# Antibody mutations against a Holdemania helix-turn-helix protein

A glutamate near the end of a helix sat amid the site studied here, on a DNA-binding helix-turn-helix protein from Holdemania. The target sequence may represent just one domain, and the binder was an antibody Fv. All structures and outcomes were computed rather than measured, so every effect on binding is a prediction.

Target: MSKEKKDHVDYCLLGQRVRRARMKLNLTQEVLAEKVGVSIPTISHIETGTNKVSLELFVSIANALNVTPDELIMDSVPKLTAFYMKDIREELKDCSPAEYKILTEMLASMKAALRRYPRNNEDE

Starting design: VH: QVQLVQSGSEVKKPGASVTVSCKASGYDFTELIIHWVRQAPGQGLEWIGWIPSKNPKPNYGQKFEDRVSMTRETSISTAYMELRSLRSDDTAVYYCLTKIYEGGRLFEYWGQGTLVTVSS VL: DIQMTQSPSTLSASVGDRVTITCRASQTVDIYVAWYQQKPGKAPNILIYKASNLMNGVPARFSGGGSGTEFTLTISGLQPDDFATYYCQQYYDTPRTFGQGTKVEIK

Residues were numbered sequentially along each chain, not by an antibody convention. Binder residues are marked heavy or light.

At the start, the heavy chain covered the target's helical E34, K35 and V36 and the following loop at G37 and V38. The light chain reached target I40 and P41, and both chains met target E30. A script chose the mutations, applying each set to the baseline, the best design so far.

## Candidate 1

The mutations were N to Q at heavy position 55 and D to T at light position 93. Heavy N55, in CDR-H2, had lain against target V36 and S60, hydrogen bonding to the V36 backbone and to S60. Light D93, in CDR-L3, had only grazed target S39.

The pair left predicted binding about unchanged, and the baseline stayed. Heavy Q55 rested against S60 without the hydrogen bonds, while light T93 remained marginal. Those bonds apparently contributed little.

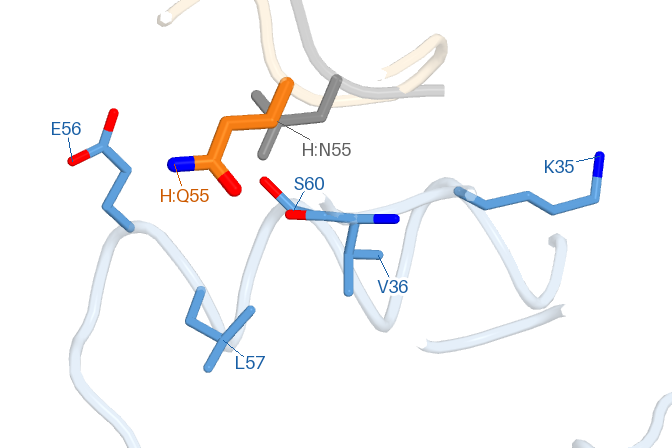
Heavy N55Q beside target V36 and S60, with the old side chain gray, the new one orange and target residues blue. The close-ups each come from a single predicted structure, whose polar contacts are dashed; some don't hold up in repeat predictions, and the text doesn't count them.

## Candidate 2

This candidate changed I to S at heavy position 33 and T to S at light position 94. Heavy I33, in CDR-H1, had leaned on target E34 and K35. Light T94, in CDR-L3, had brushed target S39.

Relative to the baseline, predicted affinity was raised, and both mutations were carried forward. Heavy S33 stayed against E34 and hydrogen bonded to its backbone, while light S94 still only brushed S39. Heavy K99 settled against E34, and heavy K54 gained a backbone hydrogen bond to target S60. A small hydroxyl side chain may suit this polar helix end better than a branched hydrocarbon, though neither mutation was tested alone.

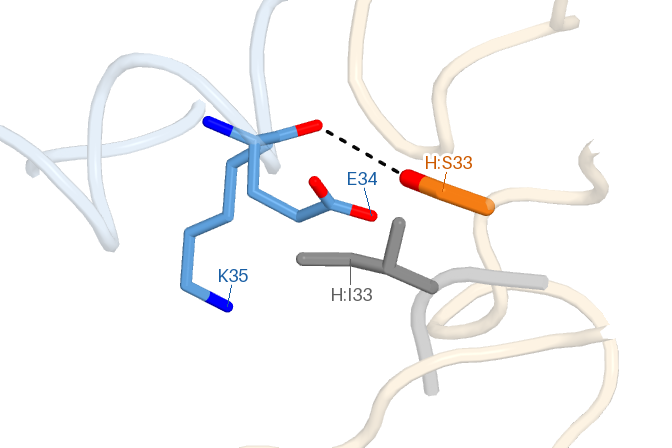
Heavy I33S beside target E34 and K35.

## Candidate 3

The mutation was Y to D at light position 92, in CDR-L3. The tyrosine had rested against target P41 and made a backbone-to-backbone hydrogen bond with target I40.

Per the model, this probably lowered affinity a great deal, and it was discarded. The complex could not be placed reliably, so no new contacts could be read. Aromatic rings stack well against proline, and a short, charged aspartate was plausibly a poor cover for this nonpolar patch.

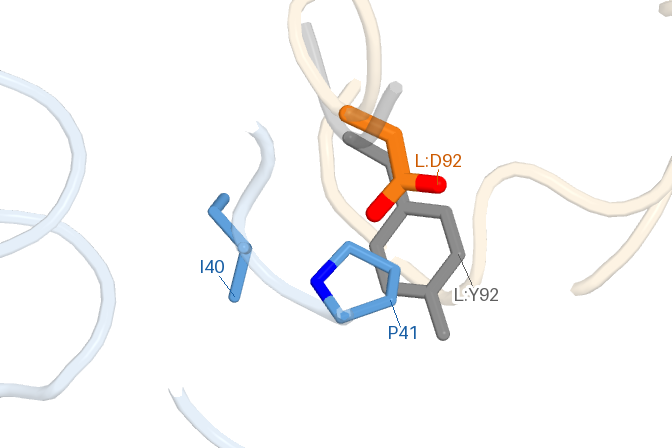
Light Y92D beside target I40 and P41.

## Candidate 4

Here Y became F at light position 91, in CDR-L3, where the tyrosine had lain against target E30.

The mutation strengthened predicted binding and joined the baseline. Light F91 itself made only faint contact with target E30 and I40. Light K50 moved against E30, and heavy W50 gained a hydrogen bond to the target E34 backbone. Heavy Y101 lost its hydrogen bond to E30 and its packing with E30 and E34. Removing the hydroxyl may have let the neighbours settle more favorably, making the benefit indirect.

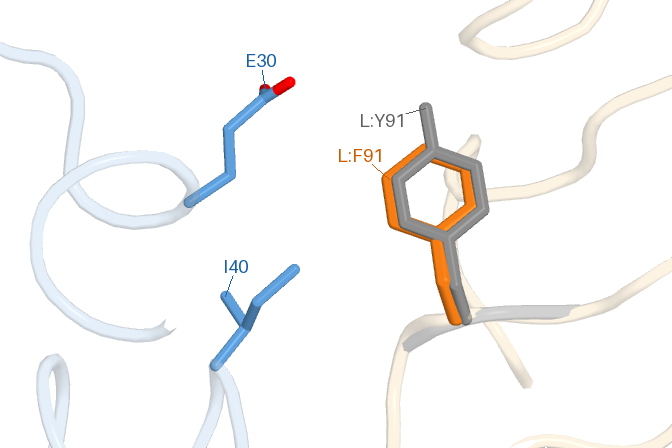
Light Y91F beside target E30 and I40.

## Candidate 5

Next came S to G at heavy position 53, in CDR-H2. The serine had scarcely reached target K35.

Predicted affinity fell below that of the baseline, so the serine stayed. Heavy G53 was equally peripheral, but neighbouring heavy K54 lost its backbone hydrogen bond and packing with K35. Heavy W50 lost its bond to the target E34 backbone. New contacts, heavy W50 against target V38 and a salt bridge from heavy K57 to target E56, apparently did not compensate. Glycine's flexibility may have loosened the loop.

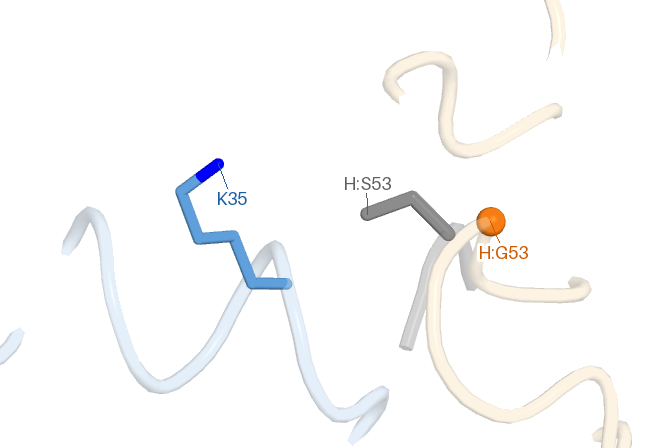
Heavy S53G beside target K35.

## Candidate 6

The mutations were K to N at heavy position 99, in CDR-H3, and S back to T at light position 94. Heavy K99 had begun in a salt bridge with target E34 but by now hardly met it. Light S94 had skimmed target S39.

In the model, the pair probably boosted affinity, and it became the baseline. Heavy N99 sat against E34 and hydrogen bonded to it. Light T94 packed against S39, and heavy W50 reached target V38. A compact amide may have fitted the glutamate better than a long, mobile lysine, but the threonine's share could not be separated.

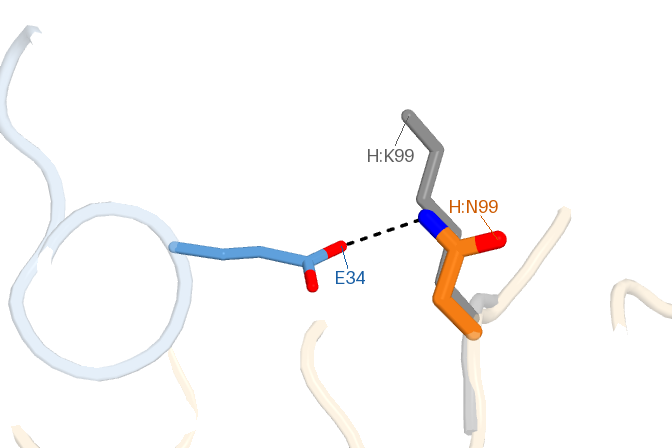
Heavy K99N beside target E34.

## Candidate 7

This candidate changed Y to W at light position 49, a framework residue that had just grazed target E30.

Predicted binding was essentially unchanged, and the tyrosine was retained. Light W49 also only grazed E30, suggesting that the position was too peripheral for a larger ring to help.

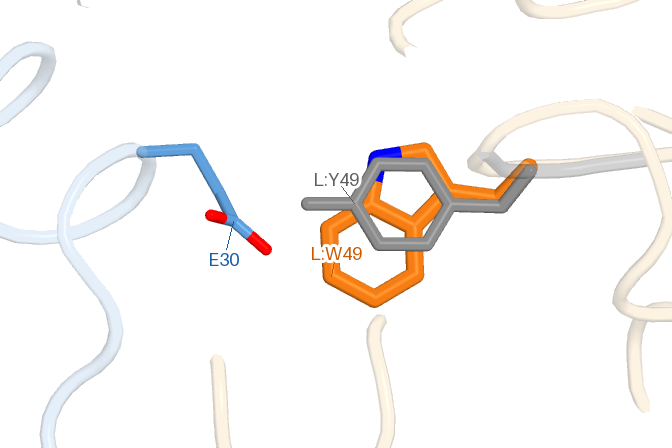
Light Y49W beside target E30.

## Candidate 8

The mutations were W to H at heavy position 50 and Y to H at heavy position 101. Heavy W50, in CDR-H2, had covered target E34, G37 and V38 and hydrogen bonded to the E34 backbone. Heavy Y101, in CDR-H3, had lain against target V31 and E34, also hydrogen bonding to E34.

Against the baseline, predicted affinity was lowered, and neither mutation was kept. Heavy H50 made only slight contact with E34 and G37, and heavy H101 retained just V31. Heavy N99 stopped packing against E34, although light R96 gained a salt bridge to it. The smaller rings probably left the glutamate and adjoining loop less well covered, with each mutation's share unknown.

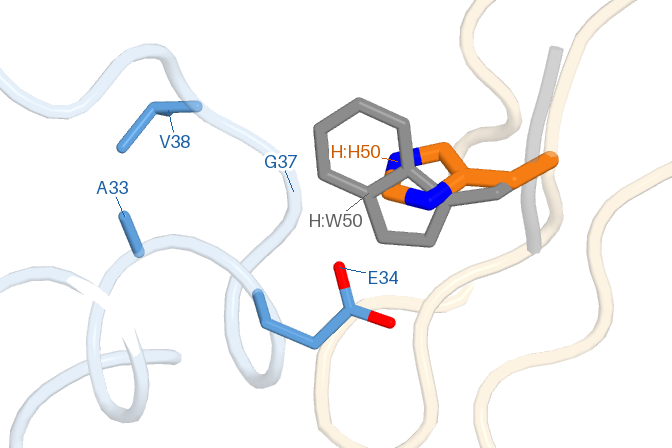
Heavy W50H beside target E34, G37 and V38.

## Candidate 9

Here K became Y at heavy position 54 and T became I at light position 94. Heavy K54, in CDR-H2, had rested against target K35 and A64, with backbone hydrogen bonds to K35 and S60. Light T94 had contacted target S39.

According to the model, the pair probably did not alter affinity, and the baseline stood. Heavy Y54 preserved those contacts and added target N63, while light I94 added target V38. Heavy W50 lost V38, and heavy N55 lost its packing with S60. Bonds made through the backbone likely explained why position 54 accepted such a different side chain.

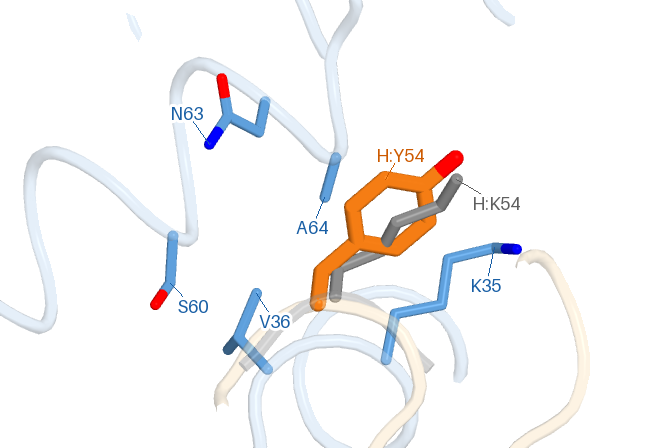
Heavy K54Y beside target K35, S60, N63 and A64.

## Candidate 10

This candidate combined P to V at heavy position 52 with N to G at heavy position 99. Heavy P52, in CDR-H2, had nestled against target V36 and G37. Heavy N99 had packed against target E34 and hydrogen bonded to it.

The combination greatly weakened predicted binding and was dropped. No dependable bound arrangement emerged. Losing proline could have reshaped CDR-H2, and glycine had no side chain to offer E34. Either or both might have been responsible.

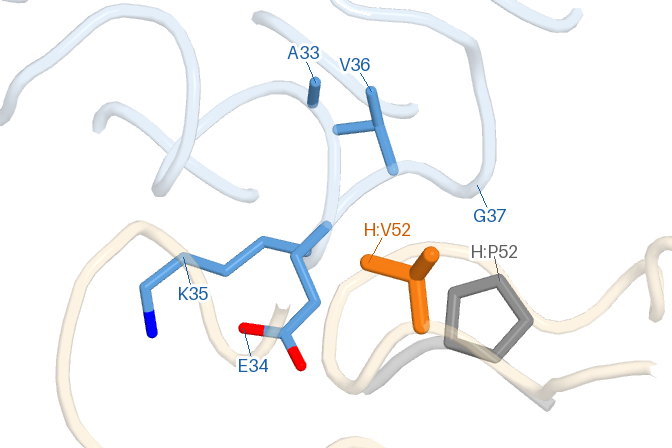
Heavy P52V, laid onto the earlier design's pose, beside target V36 and G37.

## Candidate 11

The mutation was N to S at heavy position 55. The asparagine had touched target V36 and S60 and hydrogen bonded to the V36 backbone.

Predicted affinity was neither raised nor lowered appreciably, so the baseline held. Heavy S55 kept only the packing with V36, and heavy N99 lost its packing with target E34. As with glutamine, the hydrogen bond to V36 appeared dispensable.

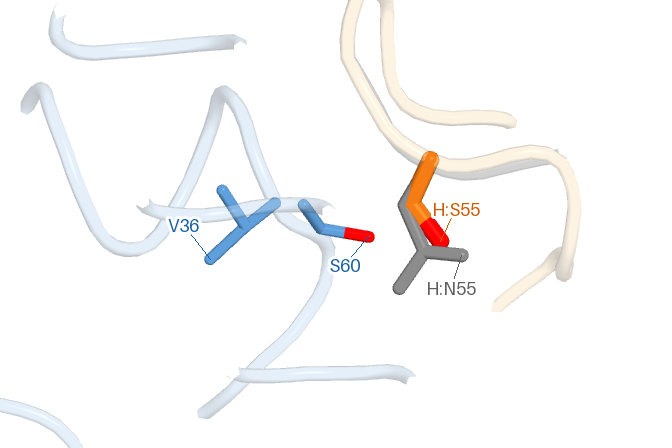
Heavy N55S beside target V36 and S60.

## Candidate 12

Here Y became F at light position 92, where the ring had lain against target P41 and the backbone had bonded to target I40.

Per the model, this probably made little difference to affinity, and it was not adopted. Light F92 preserved both interactions, though heavy N99 no longer packed against target E34. Taken with the aspartate result, this suggested that the ring mattered and its hydroxyl did not.

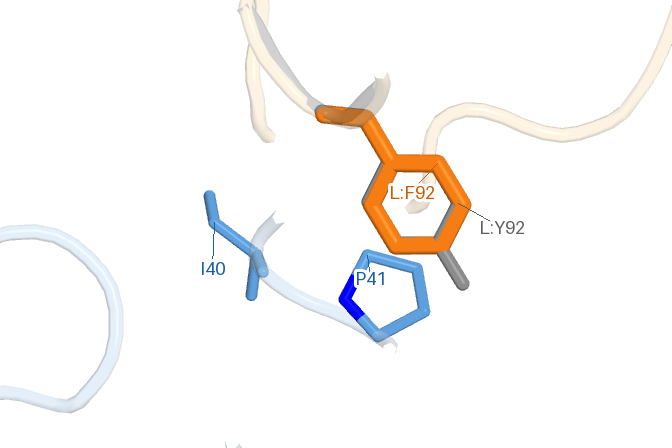
Light Y92F beside target I40 and P41.

## Candidate 13

The mutations were Y to H at heavy position 101 and Y to K at light position 32. Heavy Y101 had contacted target V31 and E34 and hydrogen bonded to E34. Light Y32, in CDR-L1, had spanned target E30 and I40.

The pair weakened predicted binding sharply and was set aside. Heavy H101 again retained only V31. Light K32 formed a salt bridge with E30 and still touched I40, and light D93 gained a hydrogen bond to target S39. An exposed salt bridge may have been poor repayment for the lost tyrosines. Both candidates containing heavy H101 fared worse, but neither isolated it.

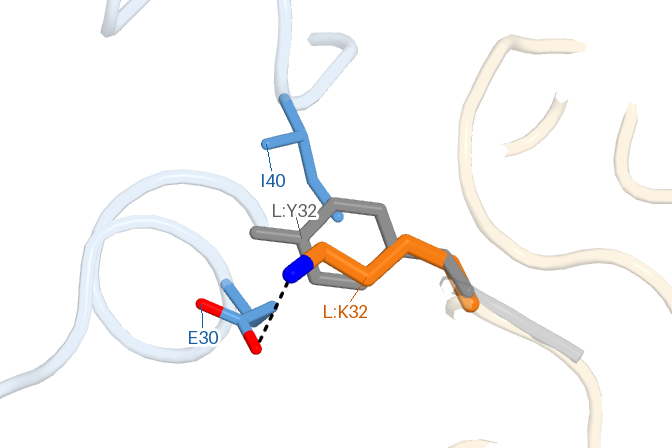
Light Y32K beside target E30 and I40.

## Candidate 14

This time T to I at light position 94 was made alone. The threonine had sat against target S39.

Predicted affinity stayed level with the baseline, which was retained. Light I94 touched both S39 and target V38, while heavy W50 lost V38, as in candidate 9. The isoleucine seemed to take over a contact rather than add one.

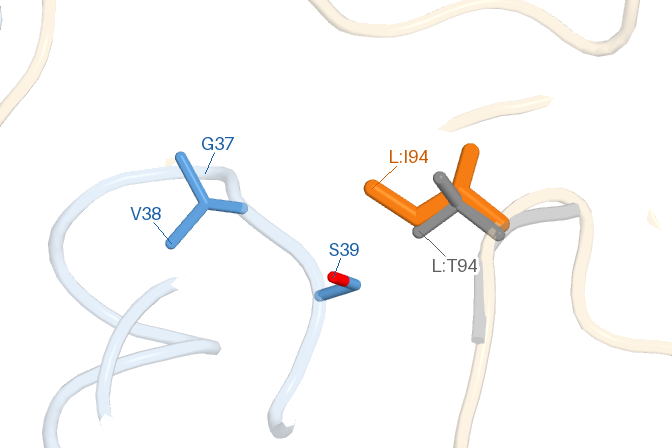
Light T94I beside target V38 and S39.

## Candidate 15

The mutation was Y to N at light position 49, where the framework tyrosine had been on the fringe of target E30.

In the model, affinity probably did not change, and the baseline stayed. Light N49 had no consistent contact with the target, while light F91 moved against E30. With tryptophan also tolerated, this position appeared to matter little.

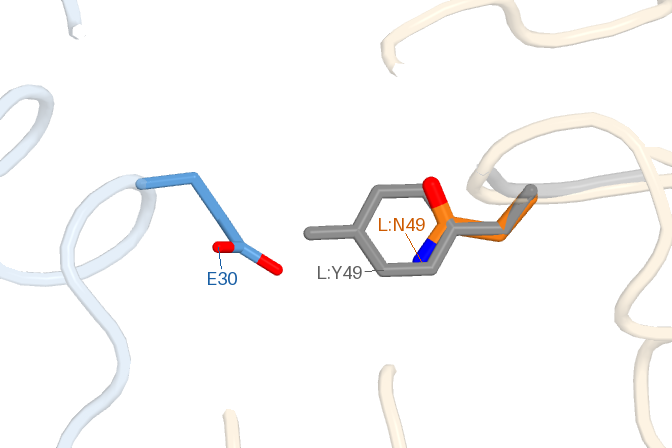
Light Y49N beside target E30.

## The final design

Candidate 6 was the best overall, with a confidently modelled interface and predicted binding far better than at the start. It carried I to S at heavy position 33, K to N at heavy position 99 and Y to F at light position 91. Light position 94 had returned to its original threonine.

Final design: VH: QVQLVQSGSEVKKPGASVTVSCKASGYDFTELSIHWVRQAPGQGLEWIGWIPSKNPKPNYGQKFEDRVSMTRETSISTAYMELRSLRSDDTAVYYCLTNIYEGGRLFEYWGQGTLVTVSS VL: DIQMTQSPSTLSASVGDRVTITCRASQTVDIYVAWYQQKPGKAPNILIYKASNLMNGVPARFSGGGSGTEFTLTISGLQPDDFATYYCQQFYDTPRTFGQGTKVEIK

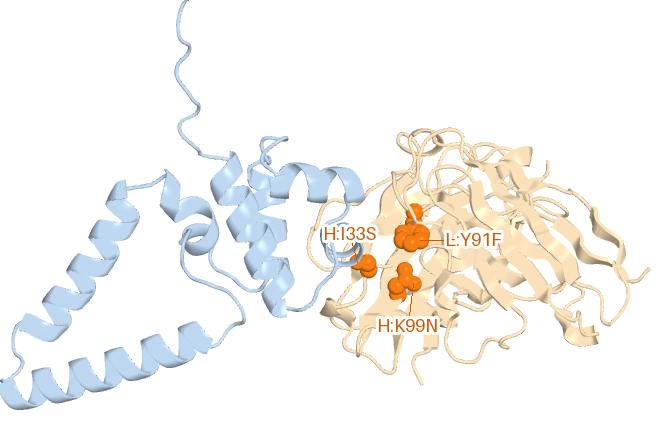
The whole final complex, with the target pale blue, the binder pale orange and side chains that differ from the start as orange spheres.

## What the predictions favored

The predictions favored surrounding target E34 with hydrogen bond partners. Compact polar residues served at heavy S33 and N99, alongside heavy H35 and the large aromatics heavy W50 and Y101. Salt bridges flanked this centre, from heavy E31 to target K35 and from light K50 to target E30.

CDR-H2 followed target K35 through V38, largely by backbone contacts. The favored loop kept heavy P52 and S53, with heavy N59 bonding to the target G37 backbone. Around target I40 and P41, the predictions favored aromatics: tyrosine at light 32, phenylalanine at light 91, and either at light 92. Heavy 54 and 55 and light 49, 93 and 94 tolerated the substitutions tried.

The clearest things to avoid were aspartate at light 92 and glycine at heavy 53. Paired mutations also argued against replacing heavy W50 and Y101, heavy Y101 and light Y32, or heavy P52 and N99. New salt bridges did not rescue predicted binding when aromatic cover or backbone hydrogen bonds were lost.